The target is the HTH-type transcriptional regulator PuuR from Bacillota.

Target sequence: MQKEIGQKINELRTAKGLTLKDLSEKTNLSVSFISQAERGQTSVAIMSLKKIAEALNADLALFFDPPKSKRPLITRSYEQEVFRIEESKFIHSSLSSDIHDKKFEPMVVTILPNLHEEEVIPYSHDSEEFIYVLEGVLTLFLEDNTYELYPGDSAHYSSSTPHNWANFTNRLVKIISVTSPSFFNGK

Starting minibinder: LREVIIKALELLLANAPEEDAEIIREFLNAVKSGEASIEVISDKEYGEVEVYDVILRYRGKEASLIIVKEGNRYLVFMKHANRTLQTNAIDNN

Computed backbone of the complex, before any changes:
């Protein structure tokens, strides 16, 4: 269940005898961010959760109900698996099934408004990312720059570059995101 | 809250494949009758968008719903028995 992600982080960290500072050092995420994530009080990008899972030697899938194993080459819009990290402003819809040795992870990401300027913390991860804006105006943080992307705009970057997404409008934002390597490679 | 859930399930049912209509209708009727239990995971407002994250339970069956409401537009995501259903619909009432 999505409400349990922060609890799971706390349980795994505590079981391993790690402090928030220890996990902060292992993930290069701030102590404040990790603390808020454990309490379900901040938006957590899935790549940030992956860094936390890796630092805890845990499979990312432990934080979600696993996708149903299936082989269809076609994913209908009404069948897309949806997940949300506890009260995150990001709602993810999976665009692909689990195939053997999957190289990338295509998703639709619905991004909720952040008008009260909840802190947006850039992060980095050893991955490659492509995004395409379907709806609304996306604010993209990339290194020291901020860009507004409109429907039809795209960006392609190495996720080792500090980056994050935000929606500073009062409407929904939807994007296609393709990340390599894949999160859900049958593990 | 119950009225939002009912509307969301109605919109989901209207756009669902036939094979999924039965389970959606079952939860819809159970919520209308008060027989379904409703667990609220969160109910938060993000600007003009309201998000409801709930779990419905009825006769040993469980469904997770995320309902994103933007004015009359509903994005509804439902998960039951490892099957996910969604719709993006406008309530024109």
């Amino acid at each position: 269940m999505q409400k349990e992600i922060g609890q799971k982080i706390n349980e795994l960290r505590t079981a391993k005898g790690l402090t928030l500072k220890d996990l902060s050092e292992k993930t290069n995420l701030s102590v404040s961010f990790i603390s808020q994530a454990e309490r379900g009080q901040t938006s957590v990008a899935i790549m940030s959760l992956k860094k936390i899972a890796e630092a805890l030697n845990a499979d990312l899938a432990l934080f979600f109900d696993p996708p149903k194993s299936k082989r269809p080459l076609i994913t209908r819009s009404y069948e897309q698996e949806v997940f949300r990290i506890e009260e995150s402003k990001f709602i993810h819809s999976s665009l692909s099934s689990d195939i053997h040795d999957k190289k990338f992870e295509p998703m639709v990401v619905t991004i909720l408004p952040n008008l009260h300027e909840e802190e947006v913390i850039p992060y980095s991860h050893d991955s490659e990312e492509f995004i395409y804006v379907l709806e609304g105006v996306l604010t993209l943080f990339l290194e020291d720059n901020t860009y507004e992307l409109y429907p039809g705009d795209s960006a392609h970057y190495s996720s080792s570059t500090p980056h994050n997404w935000a929606n500073f409008t009062n409407r929904l934002v939807k994007i296609i995101s393709v990340t390599s390597p894949s999160f859900f490679n049958g593990k | 809250l119950r009225e939002v859930i009912i509307k969301a399930l109605e919109l989901l049912l209207a756009n669902a494949p036939e094979e999924d209509a039965e389970i959606i209708r079952e939860f819809l009727n159970a919520v209308k009758s008060g027989e379904a239990s409703i667990e609220v995971i969160s109910d938060k407002e993000y600007g003009e968008v309201e998000v409801y994250d709930v779990i419905l339970r009825y006769r040993g069956k469980e469904a997770s719903l995320i309902i994103v409401k933007e004015g009359n537009r509903y994005l509804v995501f439902m998960k039951h028995a490892n099957r996910t259903l969604q719709t993006n619909a406008i309530d024109n009432n």

Nothing here has been measured at the bench: the structures and the effects on binding are all model predictions.

Trial 1 is N82G in the binder, flagged as a possible no-op for predicted affinity. This loop asparagine only grazes target P66 and E81, and the glycine just brushes target K68, so there is probably little to lose. The starting design remains the incumbent.

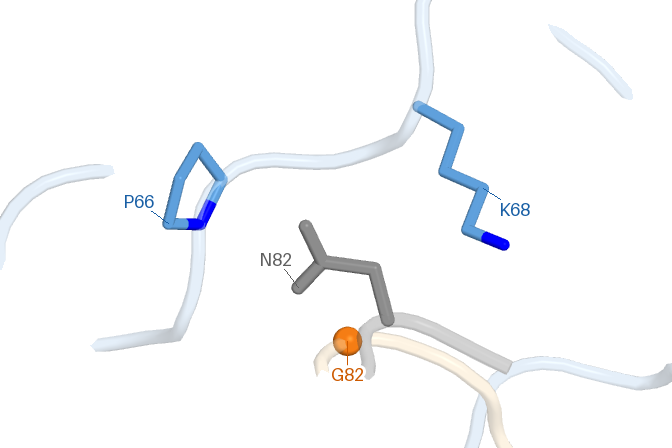
N82G beside target P66 and K68, with the old side chain in gray, the new one in orange and target residues in blue. In every panel, a dashed line is a polar contact in that particular model; some don't hold up in repeat predictions, and the text doesn't count them.

Once E39K and L85F are in the sequence for trial 2, predicted affinity is essentially unchanged. Binder position 39 makes no stable target contact with either charge, and position 85 only skims target Y78 as leucine or phenylalanine. Binder K79 loses its salt bridge to target D65 at no evident cost. Neither change is kept.

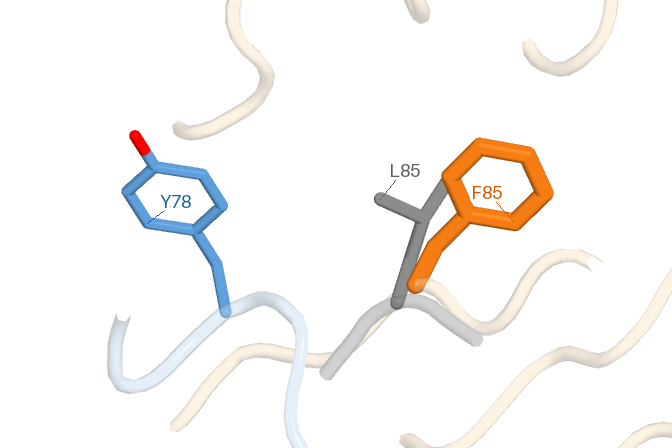
L85F next to target Y78.

With Y46N and I55W in trial 3, modelled binding weakens. On the binder's first strand, Y46 hydrogen-bonds to target R84 and lies against K89, L112 and P113. Asparagine instead bonds to the backbone of target P113 and touches P113 and L115, while binder W55 finds no lasting partner. Binder D53 and I66 pick up target R84, but binder Q86 loses its backbone hydrogen bond to target Y78. Less hydrophobic surface at 46 is a plausible cause, though the bulky tryptophan could also be responsible. The incumbent stays.

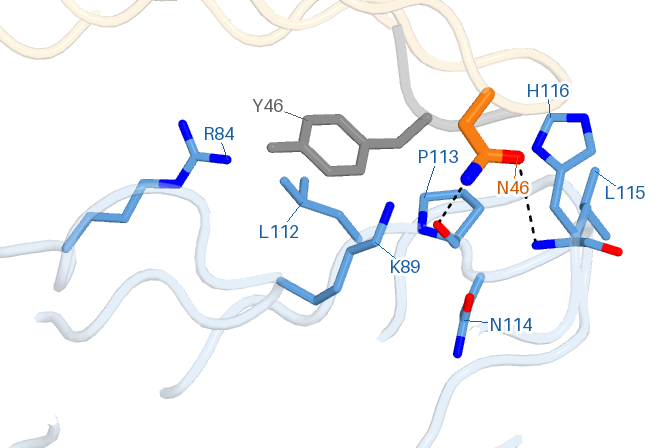
Y46N among target R84, K89, L112, P113 and L115.

In trial 4, putting K44E and Y46L in the binder is expected to leave affinity for the target intact. Position 44 trades a salt bridge with target E87 for one with R84, and the leucine still covers target L112 and P113, which suggests the aromatic ring is dispensable. The bridge from binder K79 to target D65 drops out again. The pair is not carried forward.

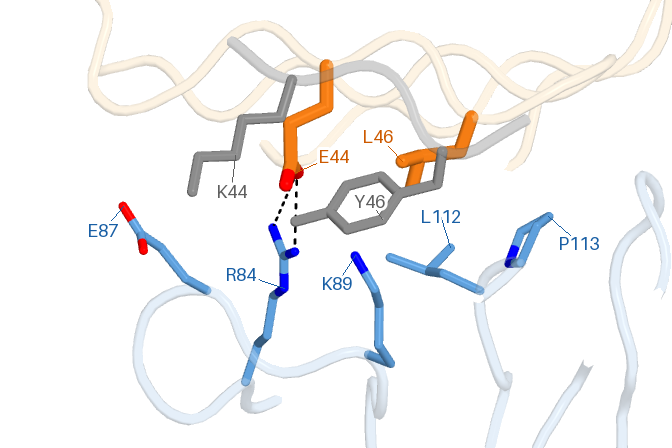
Y46L and K44E with target R84, E87, K89, L112 and P113.

Think of I41Y plus R83N, trial 5, as neutral for predicted binding. The new tyrosine reaches target Q2 where isoleucine had no steady contact, while the asparagine gives up the arginine's salt bridge to target E79. These may cancel, or neither may matter much. The starting design is still the incumbent.

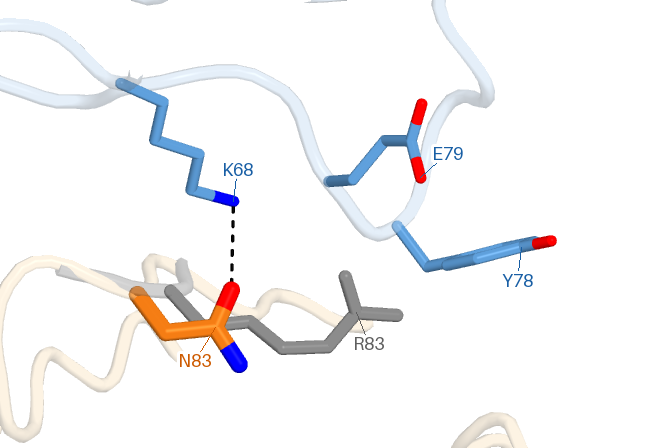
R83N near target K68, Y78 and E79.

Computed affinity following S42E, in trial 6, turns out higher. The serine on the binder's first strand scarcely reaches target R84 and E87, whereas the longer glutamate forms a salt bridge with R84 and rests against E87. Binder D53 also pairs with target R84, binder I66 leans on that arginine, and binder I41 meets target E86. Surrounding the arginine with acids apparently outweighs the losses: binder K44's bridge to target E87, Y46's hydrogen bond to target R84, and Q86's bond to the target S77 backbone. This variant becomes the incumbent.

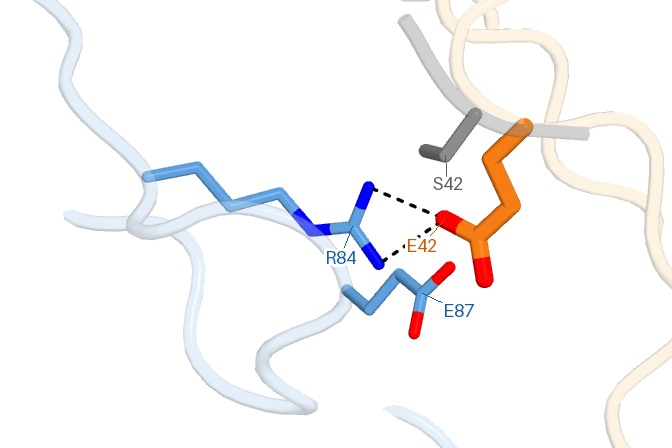
S42E with target R84 and E87.

Trial 7, N88D, is flagged as a possible gain in predicted affinity. The asparagine on the binder's fifth strand makes only glancing contact with target K174. Aspartate is nearly the same size but negatively charged, and the salt bridge it forms with that lysine is the likely benefit. N88D joins S42E in the incumbent.

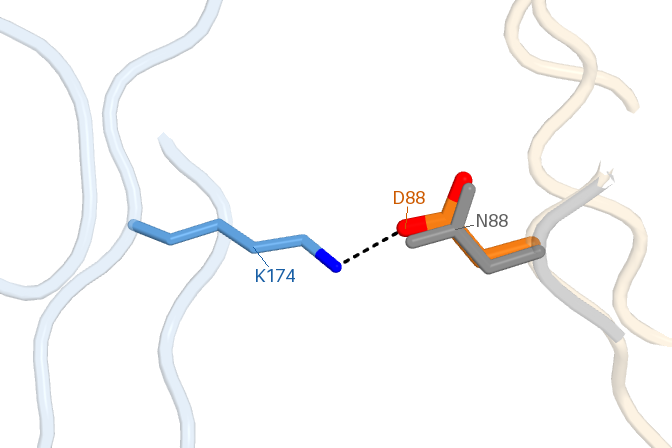
N88D beside target K174.

Once V49W is in the sequence for trial 8, predicted affinity is far lower. The valine on the binder's second strand sits against target P113, R171 and L172, and tryptophan touches the same residues. Around it, however, binder E48 loses its packing and backbone hydrogen bond with target N170, and binder E70 loses its bond to the target L172 backbone. Binder E19 also ends up near the like-charged target E79. The large ring probably wedges a close-fitting region apart, which a new contact between binder V68 and target L112 cannot offset. Valine stays.

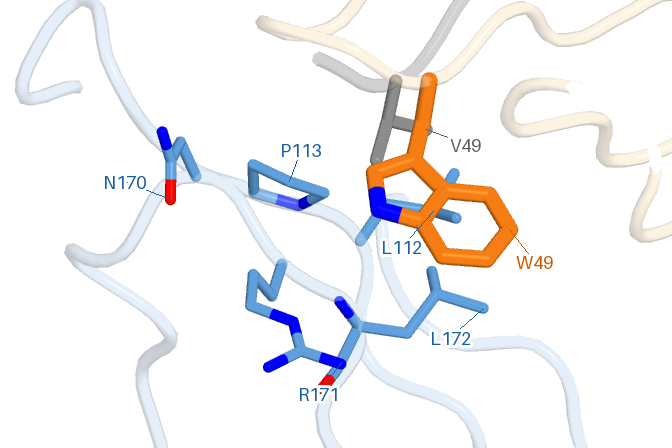
V49W among target L112, P113, N170, R171 and L172.

With I66L and T84S in trial 9, modelled binding improves. On the binder's third strand, residue 66 shifts from target R84 to I91, a natural hydrophobic partner for leucine. On the fifth, serine keeps the threonine's hydrogen bond and packing with target E81 but lets go of Q80 and V82, and binder Q86 loses a hydrogen bond to target Q80. Better nonpolar packing could explain the gain, but neither change is tested alone. Both enter the incumbent.

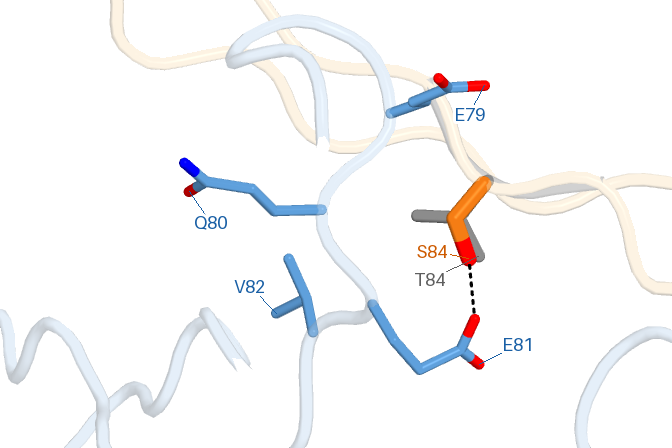
T84S with target E79, Q80, E81 and V82, the old binder superimposed on the new pose.

E42Y in the binder, trial 10, is expected to lower affinity for the target. Tyrosine still touches target E87, and it both lies against and hydrogen-bonds to target R84, but it cannot form a salt bridge. Since glutamate outranks both serine and tyrosine, charge seems to be what counts here. E42 is retained.

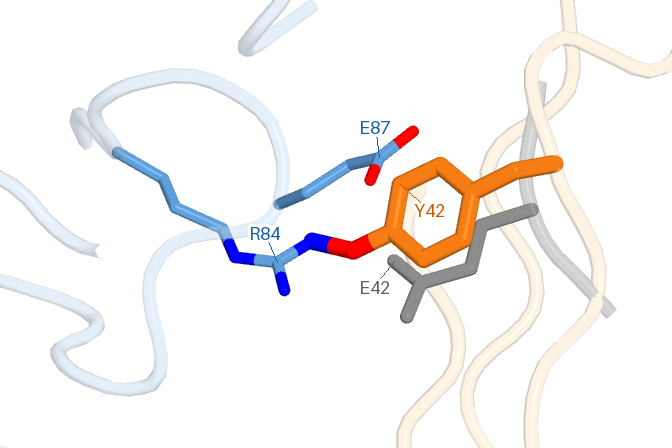
E42Y with target R84 and E87.

Think of R73K, trial 11, as a predicted downgrade to binding. On the binder's fourth strand, lysine preserves the salt bridge to target E135 and even sheds the arginine's close approach to the positive target K174. Elsewhere, binder Q86 gains contact with target S77 and binder L75 comes off target L172. That lost packing may matter, but the contacts do not clearly explain the result. The incumbent keeps its arginine.

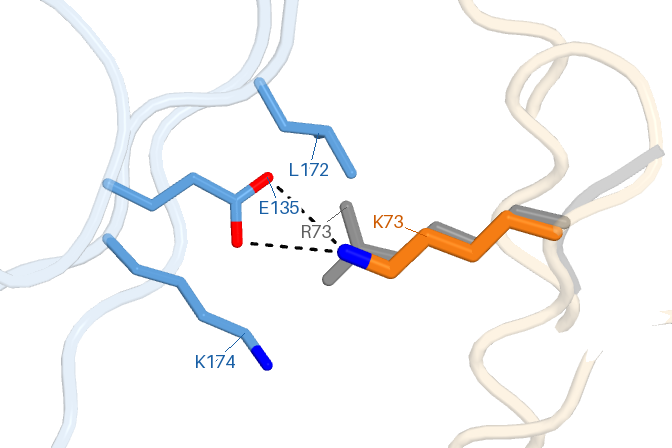
R73K near target E135, L172 and K174.

Computed affinity following L75E and F77Y, in trial 12, turns out lower. Both sit on the binder's fourth strand. Glutamate abandons the leucine's contact with target L172 for a salt bridge to K174, while binder D88 loses its own bridge to that lysine. Tyrosine keeps target V82 but not I91. Binder S84 also disengages from target E81, although binder Y46 and Q86 gain contacts with target R84 and S77, respectively. It looks as though hydrophobic packing is spent merely to swap the lysine's partner, but the two effects cannot be separated. Both changes are dropped.

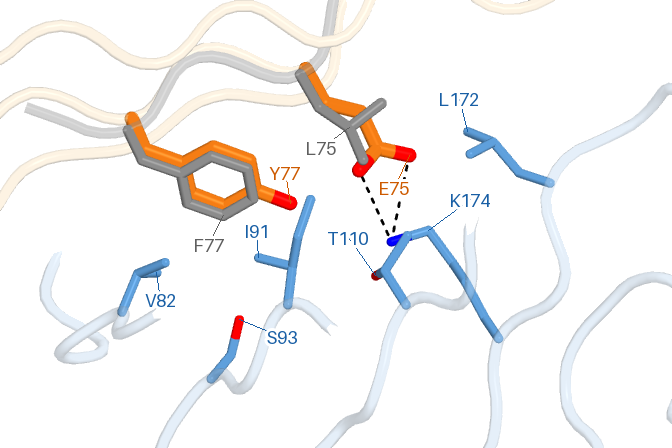
F77Y and L75E with target V82, I91, L172 and K174.

Trial 13, K79I, is flagged as possibly making no difference to predicted affinity. In the incumbent this binder lysine pairs with target E81. Isoleucine rests on target V82 instead, and binder S84 loses its hydrogen bond to target E81. The exchange of polar for nonpolar contact appears roughly even, and the incumbent stands.

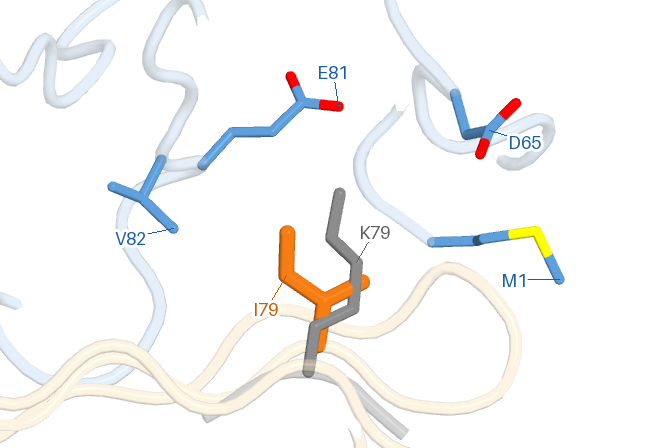
K79I near target D65, E81 and V82.

Once G47V and N82I are in the sequence for trial 14, predicted affinity is far lower. Beforehand, binder G47 lightly touches target P113, L115 and N170, and binder N82 grazes target D65, P66 and K68. Afterwards the binder cannot be placed reliably, so there are no new contacts to interpret. The loop at 47 may need glycine's small size or backbone freedom, but tolerance of glycine at 82 does not mean isoleucine is harmless there. Neither change is kept.

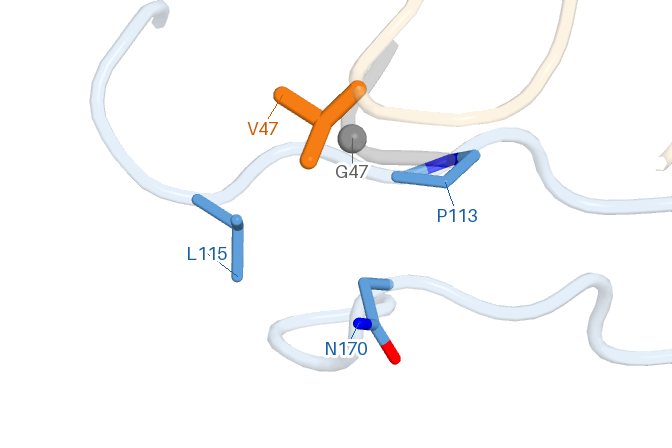
G47V beside target P113, L115 and N170.

With F77W in trial 15, modelled binding holds steady. Tryptophan keeps the phenylalanine's packing against target V82 and I91 and adds a hydrogen bond to S93. Binder V68 gains contact with target L112, and binder Q86 with target S77 and Q80, without a net benefit. Covering the hydrophobic patch may be the main job at 77, and phenylalanine already does it, so F77 stays.

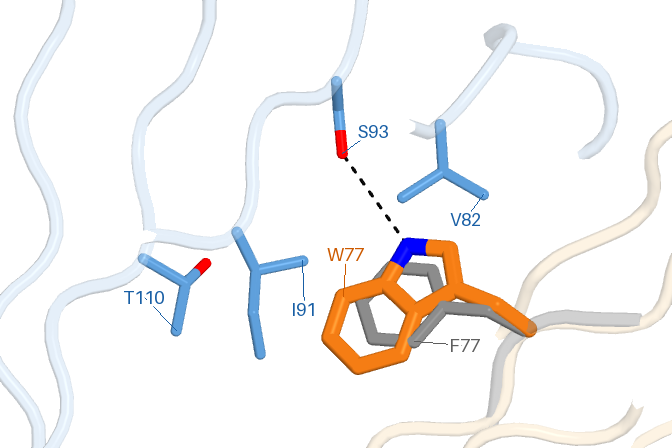
F77W with target V82, I91, S93 and T110, the old binder superimposed on the new pose.

Y46V in the binder, trial 16, is expected to leave affinity for the target intact. Valine keeps target P113, adds L115 and gives up K89 and L112. Binder V68 takes up contact with target L112, while binder K44 comes near the like-charged target K89. Together with the leucine and asparagine variants, this suggests that nonpolar character matters more than size at 46. The incumbent is unchanged.

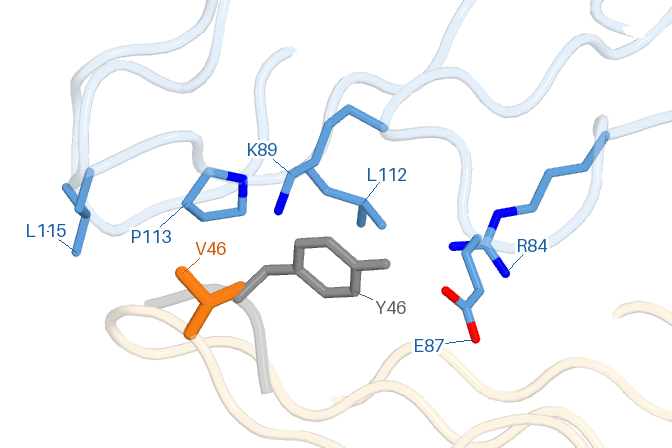
Y46V among target R84, K89, L112, P113 and L115.

The best design overall is the one from trial 9, carrying S42E, I66L, T84S and N88D. It ranks far above the start in predicted binding, and its interface is modelled with confidence.

Final sequence: LREVIIKALELLLANAPEEDAEIIREFLNAVKSGEASIEVIEDKEYGEVEVYDVILRYRGKEASLLIVKEGNRYLVFMKHANRSLQTDAIDNN

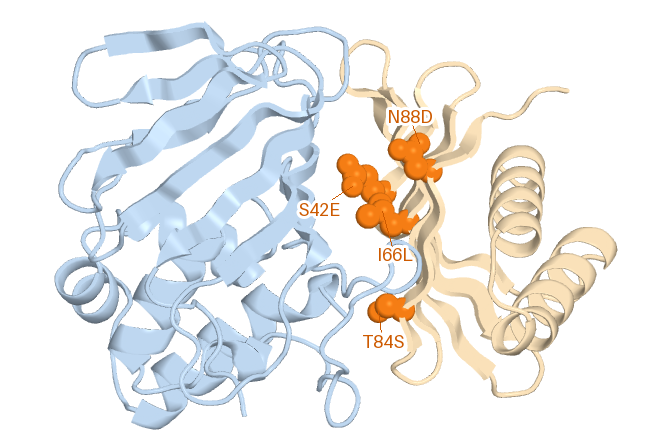
The final complex, with the target in pale blue, the binder in pale orange and the side chains that differ from the start as orange spheres.

Against this target, the predictions favor hydrophobic contacts supported by matched charges. The clearest preferences are for acids facing the target's basic residues: binder E42, accompanied by D53, at target R84, and binder D88 at target K174. Opposite target E135, arginine is preferred to lysine at binder position 73.

For packing, they favor a compact binder V49 against target P113, R171 and L172, binder L75 on target L172, and phenylalanine or tryptophan at 77 over target V82 and I91. Binder L66 on target I91 and binder S84 on target E81 are supported as a pair. Binder position 46 accepts tyrosine, leucine or valine against target P113, and the salt bridges from binder 44, 79 and 83 appear negotiable.

The predictions argue against bulk at binder 49, where tryptophan costs neighboring hydrogen bonds to the target backbone, and against removing the charge at 42. They also disfavor the combinations L75E with F77Y, Y46N with I55W, and especially G47V with N82I, though which member of each pair does the damage remains open.